The binder covers one face of a helix, and a nearby stretch of strand and loop, on the UPF0102 protein ASL11_33065 from Paenibacillus. The target sequence may represent a single domain of that protein.

Target: MNKFYKDDRKKLGKQGEELAFNYLVEQEYQIVERNWRCRSGEIDIIAEKLNKLIFIEVRTRRPSNRFGTAKESVDYRKQAKVREIAQFYMHRFHKYEQSIQFDVIAIEMSESNTDSKIIHIQEAF

Starting nanobody (VHH): QVQLVESGGGLVQAGGSLRLSCAASGRTRLLGTIGWFRQAPGKEREFVAAIIWGGGRTYYADSVKGRFTISRDNAKNTVYLQMNSLKPEDTAVYYCAATYSTLHPESEIMYLYWGQGTQVTVSS

Folding the sequences together gives this model.
């Protein structure tokens, strides 16, 4: 019964990550890694710009009927996980002195997948 | 940052051929995919064909497979759409489009840059 919704969310997430990639290249970020994994988990995009190493979580969703604006924030547990993953990355690639930043890219895609809205929240956490 | 200019459209009788060109200029070194879309009057824009810049892999809509061929000229940053065995239902404005992504080449939402379009009219 829910297979249609699970498949839609997987496709939506992959499309959202590609839209975020397109956006970042257009904004002249250097993409260093995509879907980088370590024992603590995965981070969606790692980029560089202006001598900063930027760890980016991509959030993709359909429009909803919720009253009020839902924040595009990453919850506390996910923030801690992303920071842990970033520390493994910096340690593994010897980035001990480089300035770092944690961003969120929020993407809202229409149900027909013909329109999107992209919000880039720099220094989100 | 990327400009796309289509050319080669026109009027042709059913069964004929046309070759469309898409010239890309500007910041083109990072492009991943160039594709063609078309829009007939009163219809939504639809995917026609795409070519991945690296490696040259191609994709076609089912409605044009075997009749249309997409290709590129590496030296000129130009993509071509050879359209053979044209039918009246191929009548549309044809748009060239480009994206940095190499995934989901059939999905219109992935394309960042669009040309102004060139008219193709196929008469009976």
């Amino acid at each position: 019964m829910n297979k249609f919704y699970k498949d839609d969310r997987k496709k939506l997430g992959k499309q959202g990550e590609e839209l975020a990639f397109n956006y970042l290249v257009e904004q002249e970020y250097q993409i260093v890694e995509r879907n980088w994994r370590c024992r603590s988990g995965e981070i969606d995009i790692i980029a560089e710009k202006l001598n900063k190493l930027i760890f980016i979580e991509v959030r993709t969703r359909r429009p909803s009927n919720r009253f009020g604006t839902a924040k595009e924030s990453v919850d506390y547990r996910k923030q801690a996980k992303v920071r842990e993953i970033a520390q493994f990355y910096m340690h593994r690639f010897h980035k001990y002195e480089q300035s770092i930043q944690f961003d969120v890219i929020a993407i809202e895609m229409s149900e027909s997948n013909t329109d999107s809205k992209i919000i880039h929240i720099q220094e989100a956490f | 940052q990327v400009q796309l200019v289509e050319s080669g459209g026109g009027l042709v009788q059913a069964g004929g051929s046309l070759r469309l060109s898409c010239a890309a200029s500007g910041r083109t070194r990072l492009l991943g995919t160039i594709g063609w879309f078309r829009q007939a009057p009163g219809k939504e824009r639809e995917f026609v064909a795409a070519i991945i810049w690296g490696g040259g892999r191609t994709y076609y809509a089912d409605s044009v497979k075997g009749r249309f061929t997409i290709s590129r000229d590496n030296a000129k940053n130009t993509v071509y759409l050879q359209m053979n065995s044209l039918k009246p239902e191929d009548t549309a404005v044809y748009y060239c489009a480009a994206t940095y992504s190499t995934l989901h080449p059939e999905s219109e939402i992935m394309y960042l840059y669009w040309g102004q379009g060139t008219q193709v009219t196929v008469s009976s």

Numbering runs sequentially along each chain, with no antibody scheme. At the start, the binder's CDR3 loop lies against target helix residues Gln15, Glu18, Leu19, Asn22, Val25 and Glu26, and reaches target Met109 and Asn113 through Ser116. Every structure and effect described here is computed, and none is measured. Each candidate makes one mutation in the incumbent, the best design so far, and is compared with it.

## Candidate 1: position 113

Q: Binder Tyr113, in CDR3, only grazes target Glu26. What happens with p.Tyr113Glu?

A: The candidate is a far poorer predicted binder, with no reliable placement on the target. Repulsion between two glutamates may contribute, or the ring may support the loop's shape. So light a contact does not by itself explain the loss.

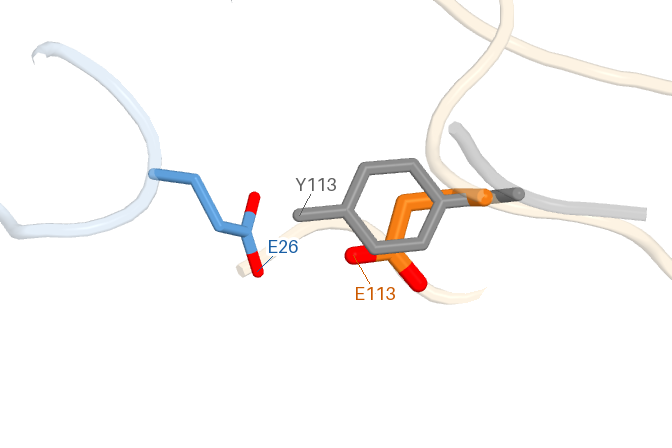
The p.Tyr113Glu site near target Glu26, with the old side chain in gray, the new one in orange and target residues in blue. The close-ups each come from a single predicted structure, whose polar contacts are dashed; the text follows the consensus of the predictions, so the two can differ.

## Candidate 2: position 110

Q: Binder Met110 rests against target Gln15, Glu18 and Leu19, and has a backbone hydrogen bond with Asn22. How does p.Met110Arg fare?

A: The modelled interface deteriorates sharply, and the binder's position becomes uncertain. Arginine could in principle pair with Glu18, but its charged tip probably suits the surface around Leu19 much less than nonpolar methionine does.

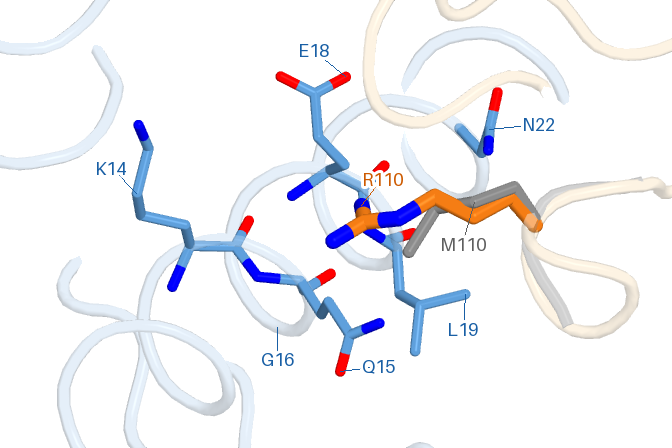
The p.Met110Arg variant overlaid on the earlier pose, near target Gln15, Glu18, Leu19 and Asn22.

## Candidate 3: position 112

Q: Binder Leu112 leans on target Asn22. What comes of exchanging it for its isomer, with p.Leu112Ile?

A: This is a poorer predicted binder, and no trustworthy arrangement of the complex emerges. Isoleucine is as large and as greasy as leucine but branches closer to the backbone, which suggests that shape matters here.

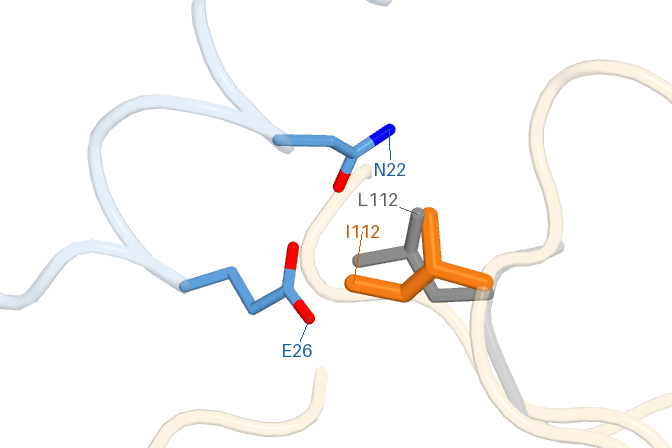
The p.Leu112Ile site with target Asn22 and Glu26.

## Candidate 4: position 100

Q: Binder Tyr100 lies against target Val25 and Glu26 and has a backbone hydrogen bond with Asn22. What does removing its hydroxyl through p.Tyr100Phe do?

A: The modelled interface is essentially unchanged, so the incumbent stays. Phe100 keeps the same contacts, hydrogen bond included. The ring appears to do the side chain's work, with little help from the hydroxyl.

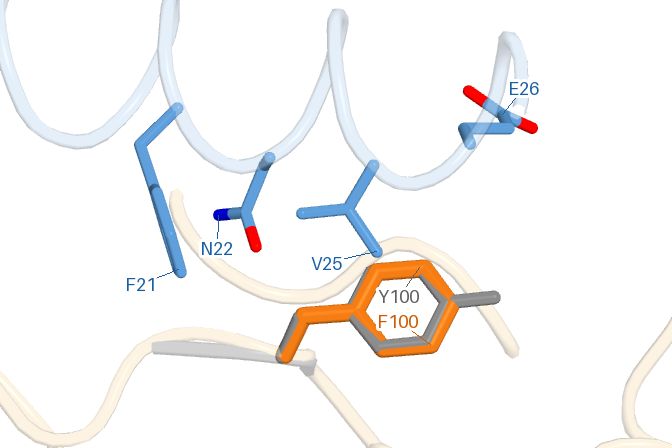
The p.Tyr100Phe site with target Phe21, Asn22, Val25 and Glu26.

## Candidate 5: position 103

Q: Binder Leu103 sits against target Glu18. What is the effect of p.Leu103Glu?

A: The modelled interface improves, and this candidate becomes the incumbent. Glu103 still rests against Glu18, with no new bond to explain the gain. Two neighbouring acids would normally repel, but glutamate's carbon stem may keep the contact while its charged end faces water.

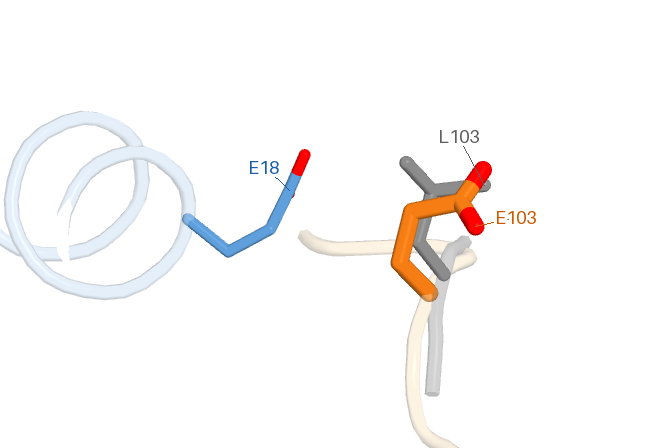
The p.Leu103Glu site beside target Glu18.

## Candidate 6: position 112

Q: In the incumbent, now carrying Glu103, binder Leu112 still meets target Asn22. What follows from p.Leu112Tyr?

A: A much poorer predicted binder results, and it cannot be placed with confidence. Tyrosine is longer and more rigid than leucine, and may not fit beside the helix. As with isoleucine, a departure from leucine's shape seems costly.

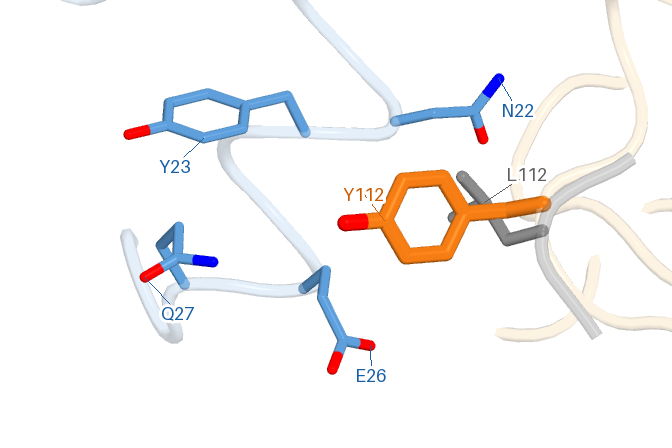
The p.Leu112Tyr site with target Asn22, Tyr23, Glu26 and Gln27.

## Candidate 7: position 100

Q: Binder Tyr100 contacts target Asn22, Val25 and Glu26, and keeps its backbone hydrogen bond with Asn22. How does p.Tyr100Lys compare?

A: The modelled interface deteriorates greatly, leaving no dependable binding arrangement. Lysine offers a positive charge near Glu26 but gives up the flat ring. Since phenylalanine is tolerated, a broad nonpolar face against Val25 is probably what this position needs.

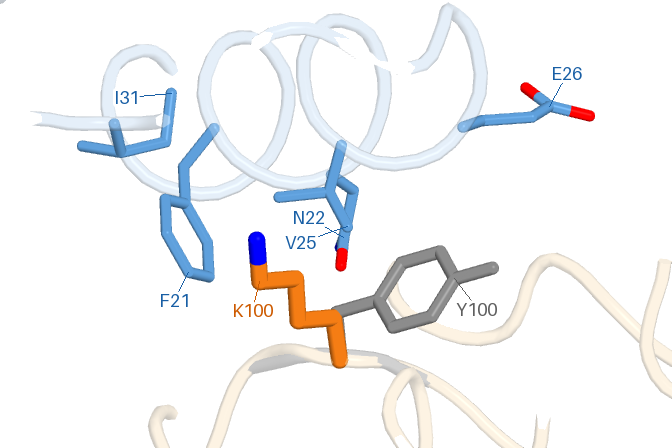
The p.Tyr100Lys variant overlaid on the earlier pose, near target Phe21, Asn22, Val25, Glu26 and Ile31.

## Candidate 8: position 101

Q: Binder Ser101 forms a hydrogen bond to target Glu18 and a backbone one with Asn22. What does p.Ser101Asp bring?

A: It gives a far poorer predicted binder whose placement is unresolved. Serine's hydroxyl can donate a hydrogen bond to a carboxylate, whereas charged aspartate cannot. The mutation probably trades that attraction for repulsion from Glu18.

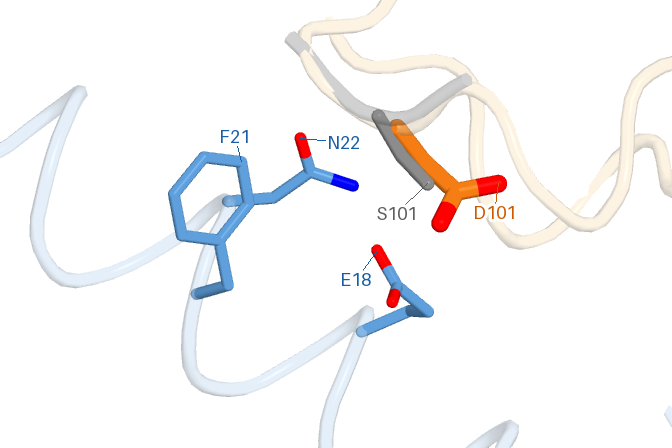
The p.Ser101Asp variant overlaid on the earlier pose, near target Glu18, Phe21 and Asn22.

## Candidate 9: position 104

Q: Binder His104 touches target Gln15. What happens when p.His104Ser shortens the side chain?

A: Predicted binding stays about level, and the incumbent is kept. Ser104 makes no consistent contact with the target, which suggests that histidine's contact with Gln15 contributes little.

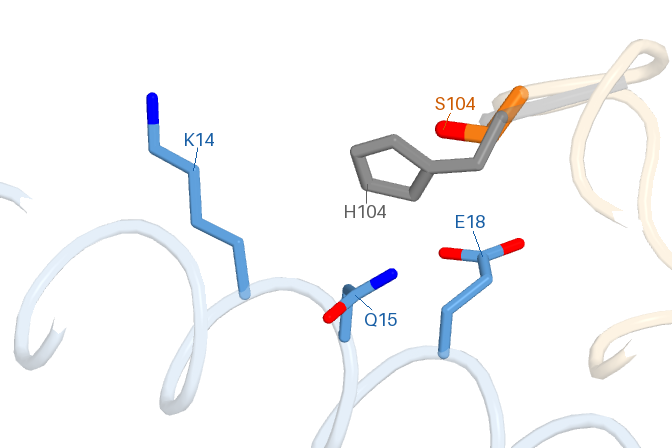
The p.His104Ser site with target Lys14, Gln15 and Glu18.

## Candidate 10: position 103

Q: Binder Glu103 rests against target Glu18. Where does p.Glu103Gly leave the design?

A: The modelled interface deteriorates. Gly103 only brushes Glu18, and a new salt bridge elsewhere, between binder Arg27 and target Glu28, does not make up the difference. Glycine removes the side chain and loosens the backbone, and either could account for the loss.

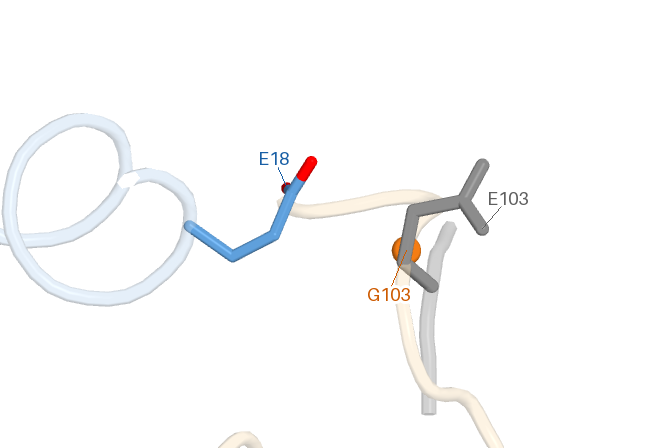
The p.Glu103Gly site beside target Glu18.

## Candidate 11: position 112

Q: Binder Leu112 lies against target Asn22. What is the result of p.Leu112Phe, which introduces a ring with no hydroxyl?

A: Once more the candidate is a far poorer predicted binder, without a credible position on the target. The hydroxyl therefore seems not to be the main trouble with tyrosine. Both rings are probably the wrong shape for the space leucine fills.

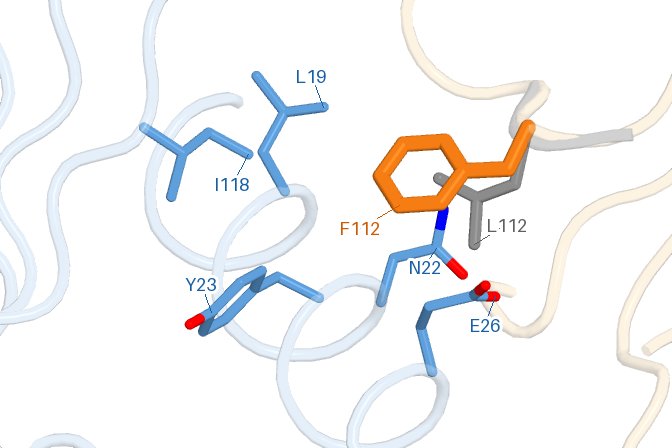
The p.Leu112Phe site with target Leu19, Asn22, Tyr23, Glu26 and Ile118.

## Candidate 12: position 112

Q: The same binder leucine has target Asn22, a polar residue, as its contact. How does the smaller, charged side chain of p.Leu112Asp do?

A: The modelled interface deteriorates severely, and the complex has no well-defined arrangement. Aspartate branches where leucine does, but it sacrifices nonpolar surface and may bring a like charge near target Glu26. Together, the mutations here suggest a need for both leucine's shape and its hydrophobicity.

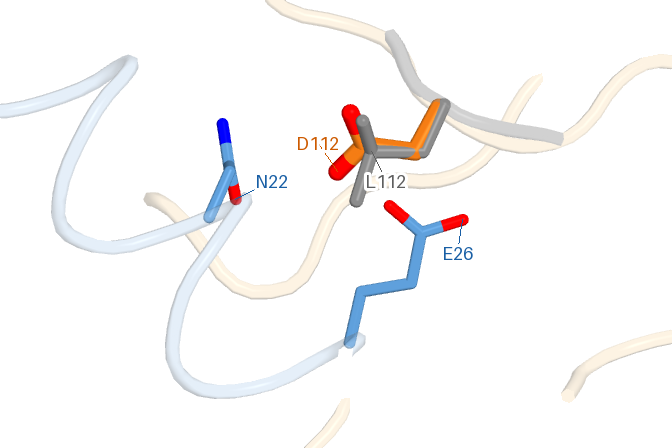
The p.Leu112Asp variant overlaid on the earlier pose, near target Asn22 and Glu26.

## Candidate 13: position 101

Q: Binder Ser101 has its hydrogen bonds with target Glu18 and Asn22. What does the uncharged replacement p.Ser101Val do?

A: This candidate is a much poorer predicted binder. Val101 presses against target Glu18, Phe21 and Asn22, but both hydrogen bonds are gone. Neither valine nor aspartate can donate a side-chain hydrogen bond, and both are larger than serine, so the site seems to need a small donor.

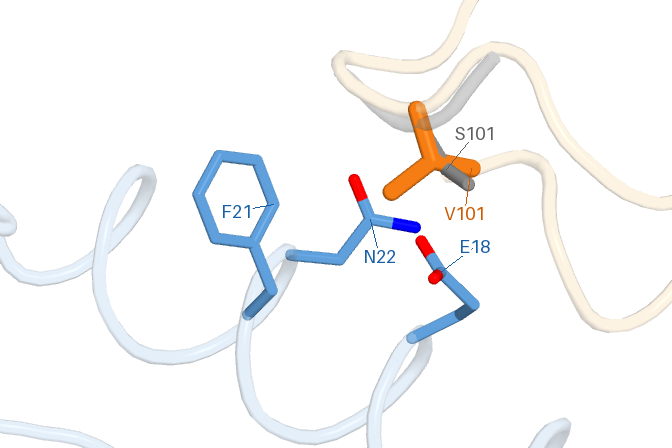
The p.Ser101Val site with target Glu18, Phe21 and Asn22.

## Candidate 14: position 104

Q: Binder His104 has target Gln15 as its only contact. What changes with p.His104Phe?

A: The modelled interface improves greatly, and the candidate becomes the incumbent. Phe104 lies across target Lys11, Lys14, Gln15 and Glu18, while binder framework residue Gln1 gains a hydrogen bond to the backbone of target Glu26. The ring probably covers the carbon stems of those long polar side chains, a surface that histidine hardly uses and serine does not reach.

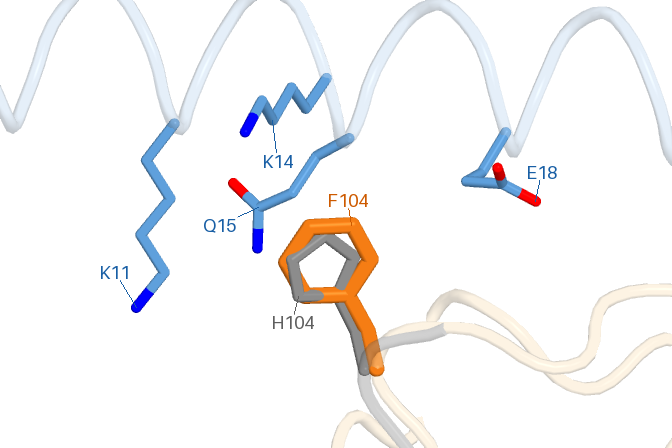
The p.His104Phe site with target Lys11, Lys14, Gln15 and Glu18.

## Candidate 15: position 108

Q: In the incumbent, now carrying Glu103 and Phe104, binder Glu108 has no regular contact with the target. What comes of removing its charge with p.Glu108Gln?

A: The candidate is neither a better nor a poorer predicted binder to any clear degree, so the incumbent stays. Gln108 just skims target Thr114, and binder Gln1 loses its hydrogen bond to the Glu26 backbone. Neither that bond nor the charge at 108 appears to matter much.

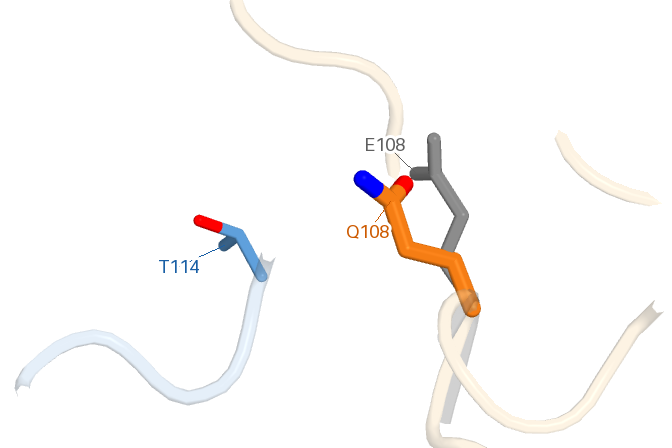
The p.Glu108Gln site near target Thr114.

## Candidate 16: position 106

Q: Binder Glu106 also lacks a lasting contact with the target. What is the effect of shortening it with p.Glu106Asp?

A: The modelled interface holds about steady, and the mutation is not kept. Asp106 likewise stays clear of the target. Exchanging one acid for another away from the contact surface probably disturbs little.

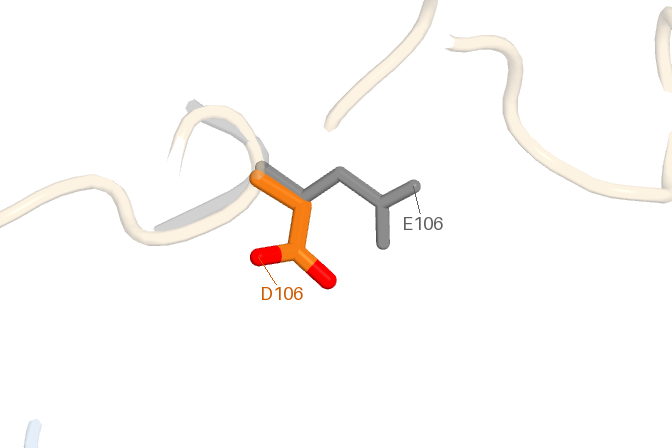
The p.Glu106Asp site, with no target residue close enough to be drawn.

## The resulting design

The best design is candidate 14, which carries p.Leu103Glu and p.His104Phe. It is a far better predicted binder than the starting nanobody, and its interface is modelled with confidence.

Final nanobody: QVQLVESGGGLVQAGGSLRLSCAASGRTRLLGTIGWFRQAPGKEREFVAAIIWGGGRTYYADSVKGRFTISRDNAKNTVYLQMNSLKPEDTAVYYCAATYSTEFPESEIMYLYWGQGTQVTVSS

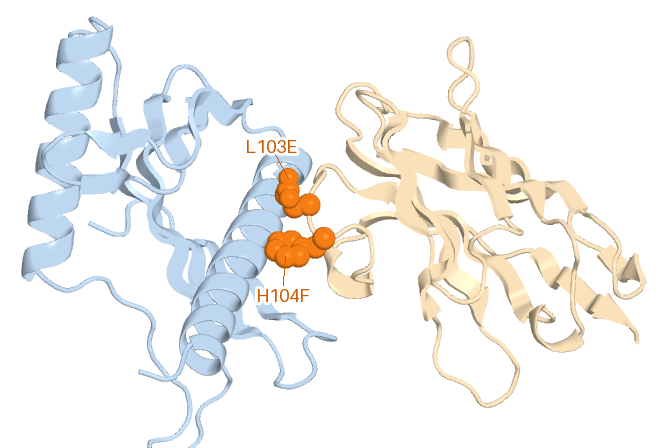
The whole final complex, with the target in pale blue, the binder in pale orange and the side chains from p.Leu103Glu and p.His104Phe as orange spheres.

## What this target wants from a binder

The predictions favor a CDR3 laid along the target helix and anchored around Glu18 and Asn22. Binder Thr99 hydrogen-bonds to Asn22, and residues 100, 101 and 110 add backbone hydrogen bonds with it. Binder Ile109 covers target Leu19 and Thr114 through Ser116, and Leu30 in CDR1 meets target Val25, though Thr99, Ile109 and Leu30 are never varied.

On the binder, the favored side chains are an aromatic ring at 100, a small hydrogen-bond donor such as serine at 101, methionine at 110 and leucine at 112. Phenylalanine at 104 brings the largest predicted gain, apparently by covering the helix from target Lys11 to Glu18. Glutamate is preferred to leucine or glycine at 103, for reasons the contacts leave partly open. Positions 106 and 108 accept the conservative mutations tried.

The predictions argue against lysine at 100, arginine at 110 and glutamate in place of Tyr113. They also disfavor aspartate or valine at 101, and isoleucine, aromatic rings or aspartate at 112. Although this target surface is rich in charged residues, the models mainly favor well-fitted nonpolar side chains around preserved hydrogen bonds.